# Shaping a minibinder against YusO

A tryptophan, with arginines beside it on the same helix, is the landmark of this site on YusO, a putative bacterial HTH-type transcriptional regulator. The binder is a helical miniprotein of 88 residues.

Target sequence: MDILDGFYCFRIGAVTRRLWRYVNSEYAKYGITVGQTFILFDLLNHDGSPVKDVAERVQVDSPAVTGFVDRLVREGLVERVMDQDDRRVMKLHLTPKGRDLAVTLLPVAQTLNKKIEELVGKKEITKLLEILDIIEEAV

Starting binder: QSYRDLLKEEAEDMIQAHAEDYFLKANGGPDKLTKEDKKNVKEIRSAFKDFAAGFDGDDLLLIEEILMGSNGDNSAAEALIILLMENQ

All structures and effects here come from comparing computed models, and none is measured.

At the start, binder helix 1 runs past target T33, F68 and P63, while helix 3 lies against target W20 and R21. The loop that follows reaches target D61. Each step makes substitutions in the working design, the best binder so far.

## Step 1

What happens with L7->Y + E10->N in helix 1?

Result: The predicted effect is negative. Binder Y7 keeps leucine's contact with target T33 and adds N24, but binder N10 loses glutamate's hydrogen bonds to target T33 and Q36. Binder Y3 also leaves target R21 and N24. Either substitution could be responsible.

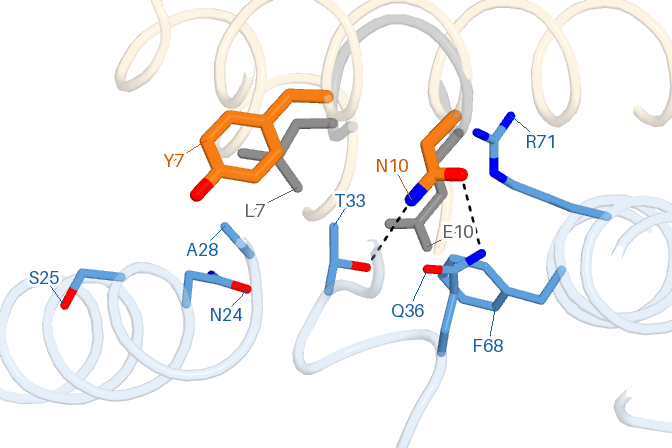
L7->Y + E10->N, with old side chains gray, new ones orange, and target residues including N24, T33 and Q36 blue. Here and below, any dashes link polar atoms that lie close in one sampled model; a bond that most other predictions lack is treated as absent in the text.

## Step 2

How does the loop substitution N74->H fare?

Result: Predicted stability is essentially unchanged. The asparagine only grazes target D61 and the histidine finds no lasting partner, so little is exchanged. The working design keeps N74.

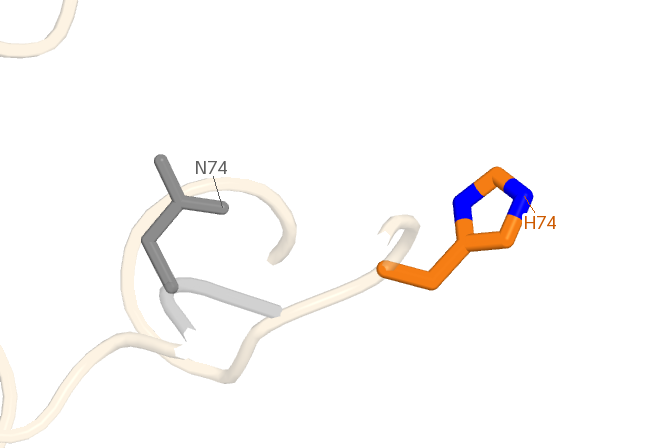
N74->H, with the old binder laid onto the new pose and no target residue close enough to draw.

## Step 3

What follows from L6->F + D73->H?

Result: The pair is predicted to destabilize the complex greatly, leaving no reliable binding arrangement. Binder L6 had nestled against target A28 and G31, while loop residue D73 only brushed target D61. A phenyl ring may be too bulky at position 6, though it is not tested alone.

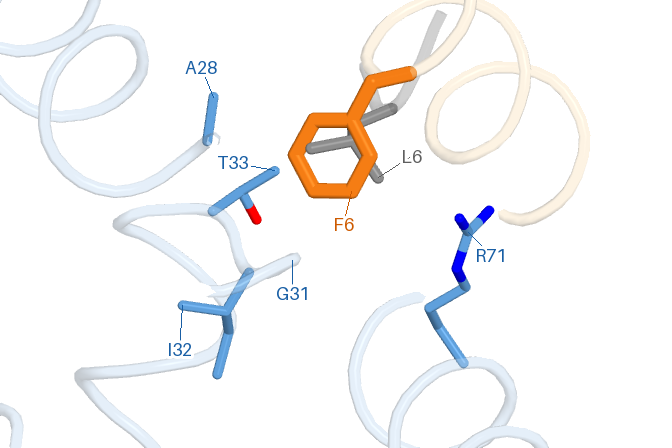
L6->F beside target A28, G31, I32 and T33.

## Step 4

How does the complex respond to Y3->L + M14->W + M68->N?

Result: The predicted effect is strongly negative, and the binder's placement becomes uncertain. Binder Y3 had touched target R21 and N24, and both methionines had met target F68. Enlarging one methionine and making the other polar plausibly spoils that hydrophobic fit.

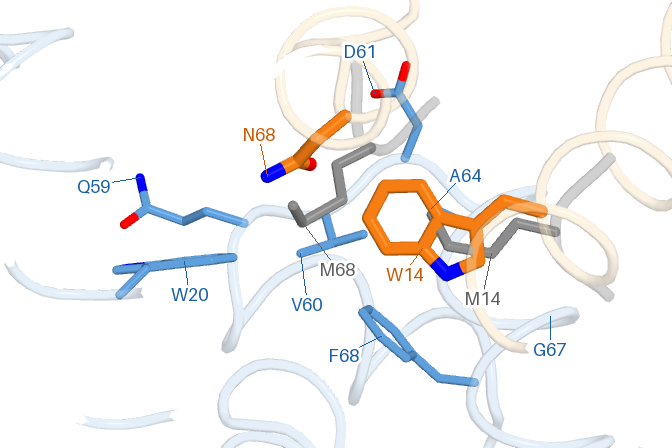
M14->W + M68->N among target W20, V60, A64 and F68.

## Step 5

What about L7->K + L61->V + L67->F?

Result: A large destabilization is predicted, with no trustworthy pose. Binder L7 had rested on target T33, L61 on target W20 and R21, and L67 only lightly on target A64. Added charge, shorter reach or extra bulk could each contribute.

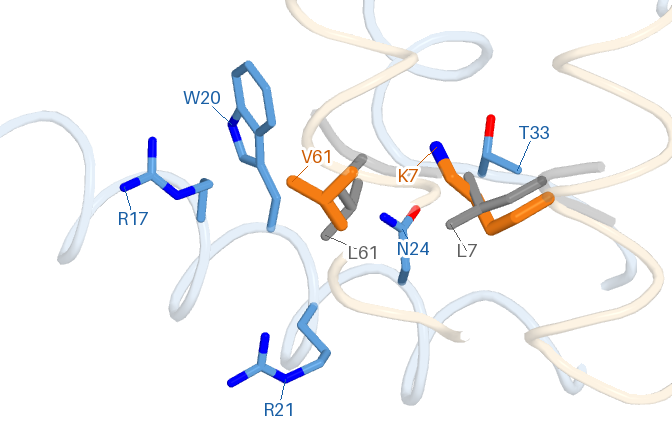
L7->K + L61->V near target W20, R21, N24 and T33.

## Step 6

What does D37->Q do in helix 2?

Result: It is predicted to stabilize the complex and enters the working design. Neither side chain holds a steady contact with the target. Elsewhere, binder N71 gains a backbone hydrogen bond to target D61, but the contacts do not explain how.

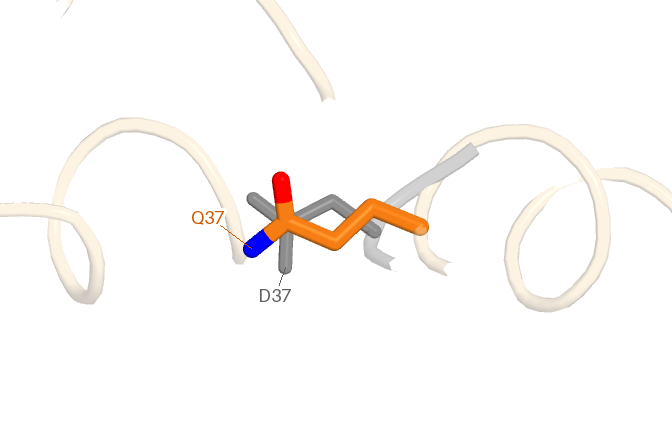
D37->Q, with no target residue near enough to show.

## Step 7

Where does E10->D + E64->Q lead?

Result: The predicted effect is positive, and both are kept. The shorter binder D10 preserves the hydrogen bonds to target T33 and Q36 and adds a salt bridge to R71. In helix 3, neutral Q64 lies against target W20, where glutamate had no steady contact. Either change could supply the gain.

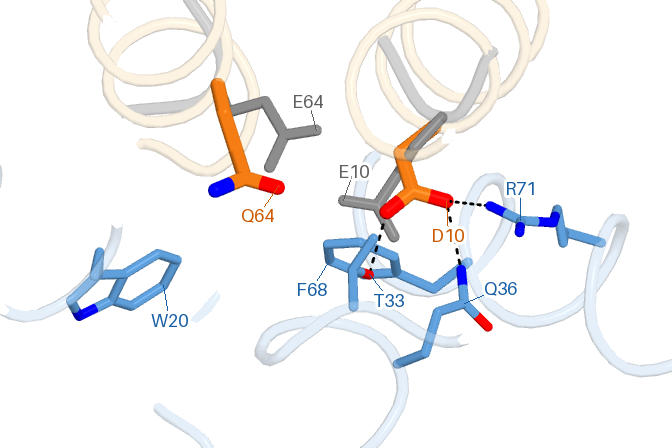
E10->D + E64->Q with target W20, T33, Q36, F68 and R71.

## Step 8

What is the effect of N74->L?

Result: This is predicted to destabilize the complex. In the current working design, binder N74 has a backbone hydrogen bond to target D61, whereas leucine merely leans on it. A greasy side chain probably suits this acidic neighbor poorly.

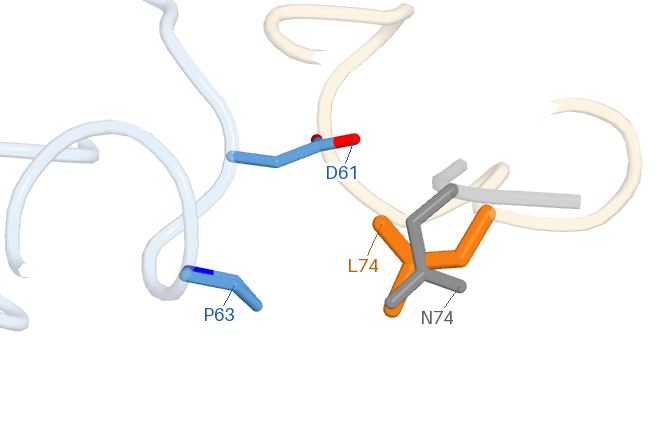
N74->L next to target D61 and P63.

## Step 9

How does D10->V + M68->G + G72->Y turn out?

Result: The predicted effect is sharply negative, and the binder cannot be placed reliably. Valine cannot make aspartate's hydrogen bonds to target T33 and Q36, and glycine removes the side chain that met target W20, V60 and F68. Tyrosine may also strain the binder loop at target D61. Their shares cannot be separated.

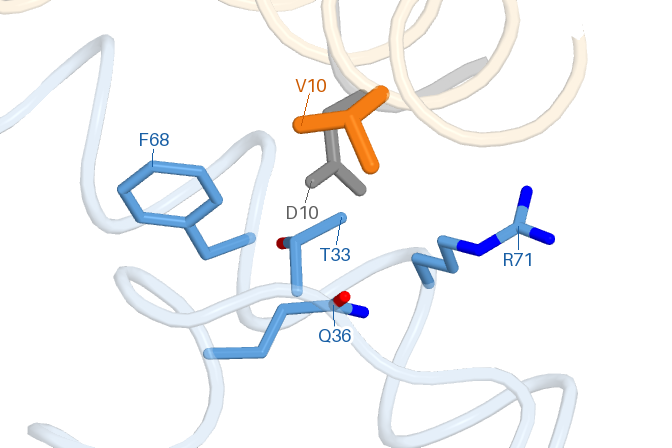
D10->V facing target T33, Q36, F68 and R71.

## Step 10

What comes of E9->M in helix 1?

Result: The predicted effect is neutral, so E9 stays. Methionine gives up the salt bridge to target R71 but still lies along that arginine, suggesting that the charge is dispensable here.

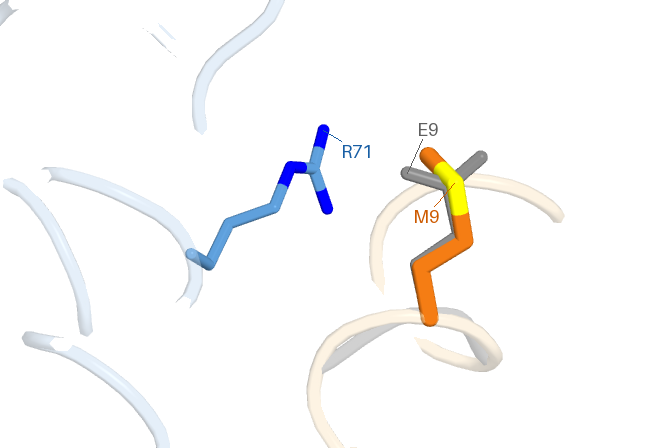
E9->M alongside target R71.

## Step 11

And E9->D + L67->Q?

Result: Together they are predicted to destabilize the complex. Binder D9 retains the salt bridge to target R71, and Q67, like leucine, just skims target A64. Binder M14 adds a contact with target G67. These contacts leave the decline unexplained.

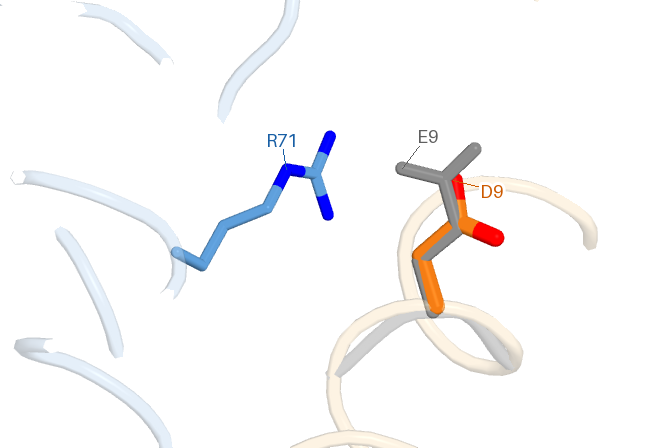
E9->D beside target R71.

## Step 12

What does Q1->L + Y3->Q + G72->H bring?

Result: Predicted stability stays about level, and none is adopted. Binder position 1 remains peripheral. Binder Q3 trades tyrosine's packing against target R21 and S25 for a hydrogen bond to the R21 backbone, while binder H72 loses glycine's backbone bond to target D61. Gain and loss may cancel.

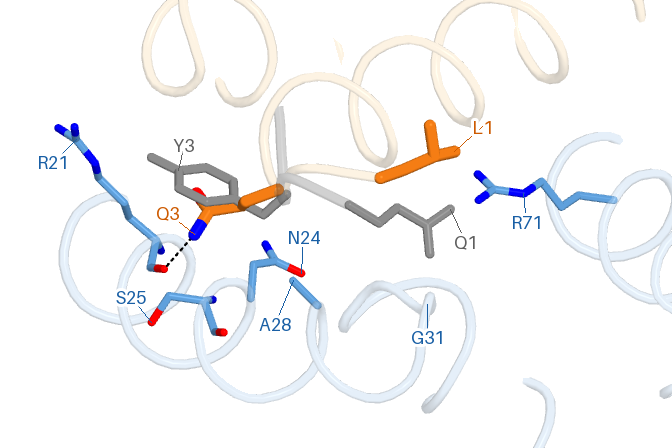
Q1->L + Y3->Q near target R21, N24, S25 and A28.

## Step 13

How does E65->I in helix 3 play out?

Result: Its predicted effect is negative. Isoleucine touches target W20 in place of glutamate's salt bridge to target R17. Meanwhile, binder Q64 loses target W20 and binder L61 loses target R21, so the cost may lie partly in disturbed neighbors.

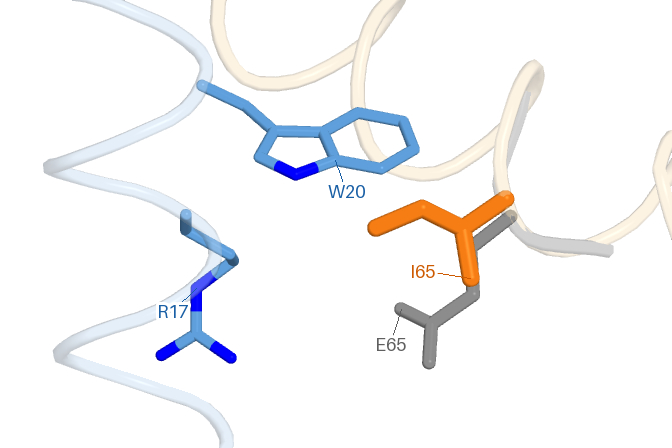
E65->I with target R17 and W20.

## Step 14

What happens with L7->Y + D10->V?

Result: Destabilization is predicted. Binder Y7 gains a hydrogen bond to the backbone of target N24, but V10 forfeits the polar bonds to target T33, Q36 and R71. As in step 1, binder Y3 leaves target R21 and N24. Both steps combine this tyrosine with loss of the acid, so the cause stays ambiguous.

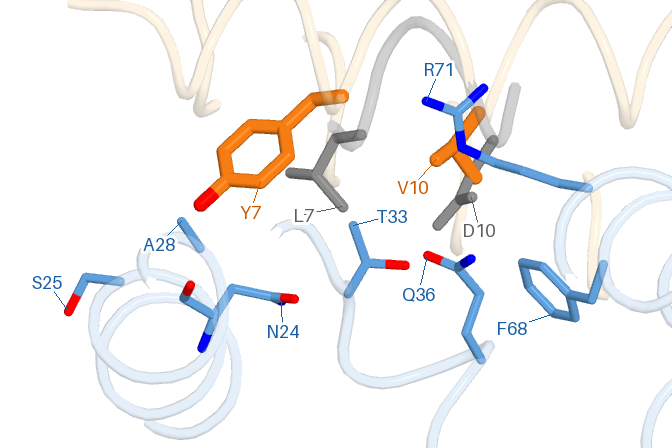
L7->Y + D10->V among target N24, T33, Q36, F68 and R71.

## Step 15

What does M14->N do by itself?

Result: It is predicted to destabilize the complex severely, and no dependable pose remains. Binder M14 had covered target A64 and F68. A short, polar amide probably cannot replace that nonpolar packing, and here no other substitution shares the blame.

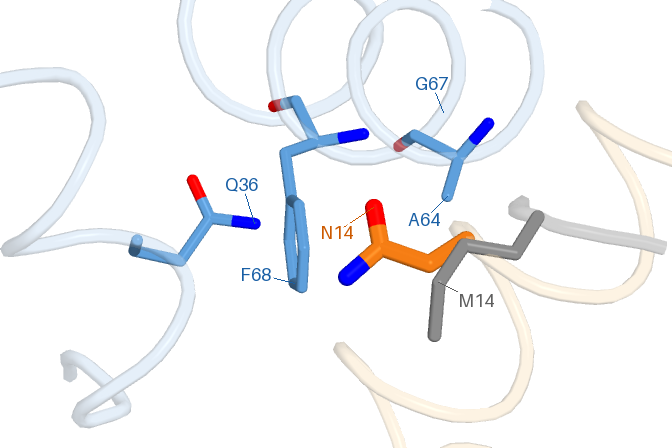
M14->N laid onto the earlier design's pose, with target Q36, A64, G67 and F68.

## Step 16

How does L61->F in helix 3 compare?

Result: Little change is predicted, and leucine stays. The ring keeps contact with target W20 and shifts from R21 toward T16 and R17. Binder E65 loses its salt bridge to target R17, which suggests that the bridge is minor or that new packing compensates.

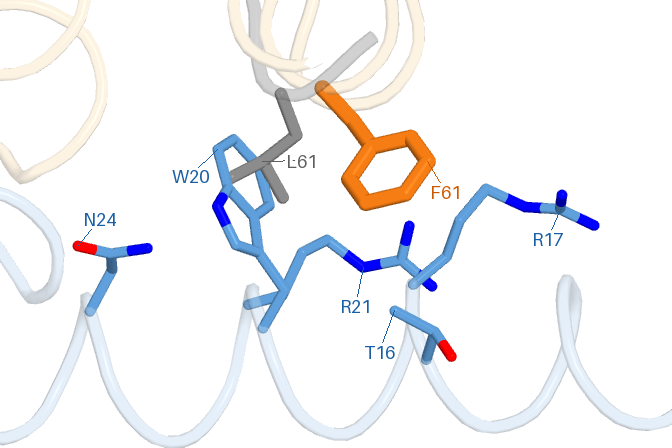
L61->F against target T16, R17, W20 and R21.

## Step 17

What follows from Y3->Q + D31->K + N71->G?

Result: The set is predicted to stabilize the complex and is carried forward. Binder Q3 again hydrogen bonds to the backbone of target R21, and loop position 31 has no lasting target contact before or after. Binder G71 sheds asparagine's contact with target Q59 but keeps the backbone bond to D61. Glycine may ease the loop's shape, though no substitution can be credited alone.

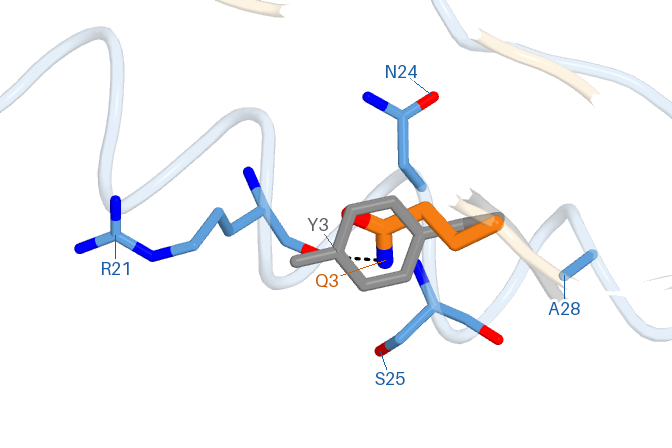
Y3->Q beside target R21, N24, S25 and A28.

## Step 18

What is the outcome of M14->I + P30->A + G57->V?

Result: The prediction hardly moves, and the working design stands. Binder I14 keeps target A64 and F68 and adds G67, consistent with a need for nonpolar packing. Binder position 30 remains off the interface, and V57 picks up target R21 as binder D58 stops packing there.

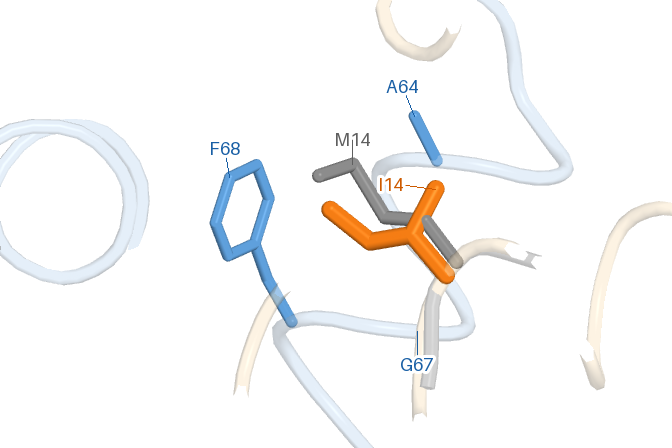
M14->I with target A64, G67 and F68.

## The final design

The best design comes from step 17 and carries Y3->Q + E10->D + D31->K + D37->Q + E64->Q + N71->G. Its complex is predicted to be far more stable than the starting one, with a confidently modelled interface.

Final binder: QSQRDLLKEDAEDMIQAHAEDYFLKANGGPKKLTKEQKKNVKEIRSAFKDFAAGFDGDDLLLIQEILMGSGGDNSAAEALIILLMENQ

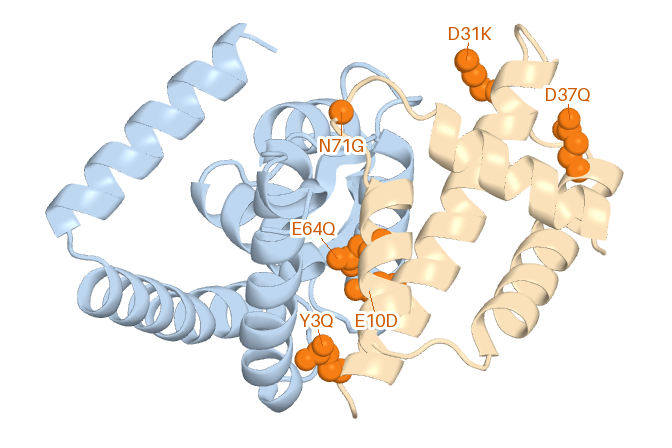
The whole final complex, with the target pale blue, the binder pale orange and side chains that differ from the start as orange spheres.

## What this target wants

The predictions favor a hydrophobic center: methionine or perhaps isoleucine at binder position 14 against target A64 and F68, binder M68 among target W20, F38, V60 and F68, and leucine or phenylalanine at binder position 61 on target W20. The case for M68 rests on its contacts and on combined substitutions.

Around this center, they favor an acid at binder position 10 for target T33 and Q36, binder E65 near target R17, and a loop offering backbone hydrogen bonds to target D61. Glutamine fits binder positions 3 and 64, although only Q37, away from the interface, shows a predicted gain on its own.

The predictions argue most clearly against asparagine at binder position 14, and also against isoleucine at 65 and leucine at 74. Aromatic rings at binder positions 6 and 7 deserve caution, though they appear only alongside other substitutions.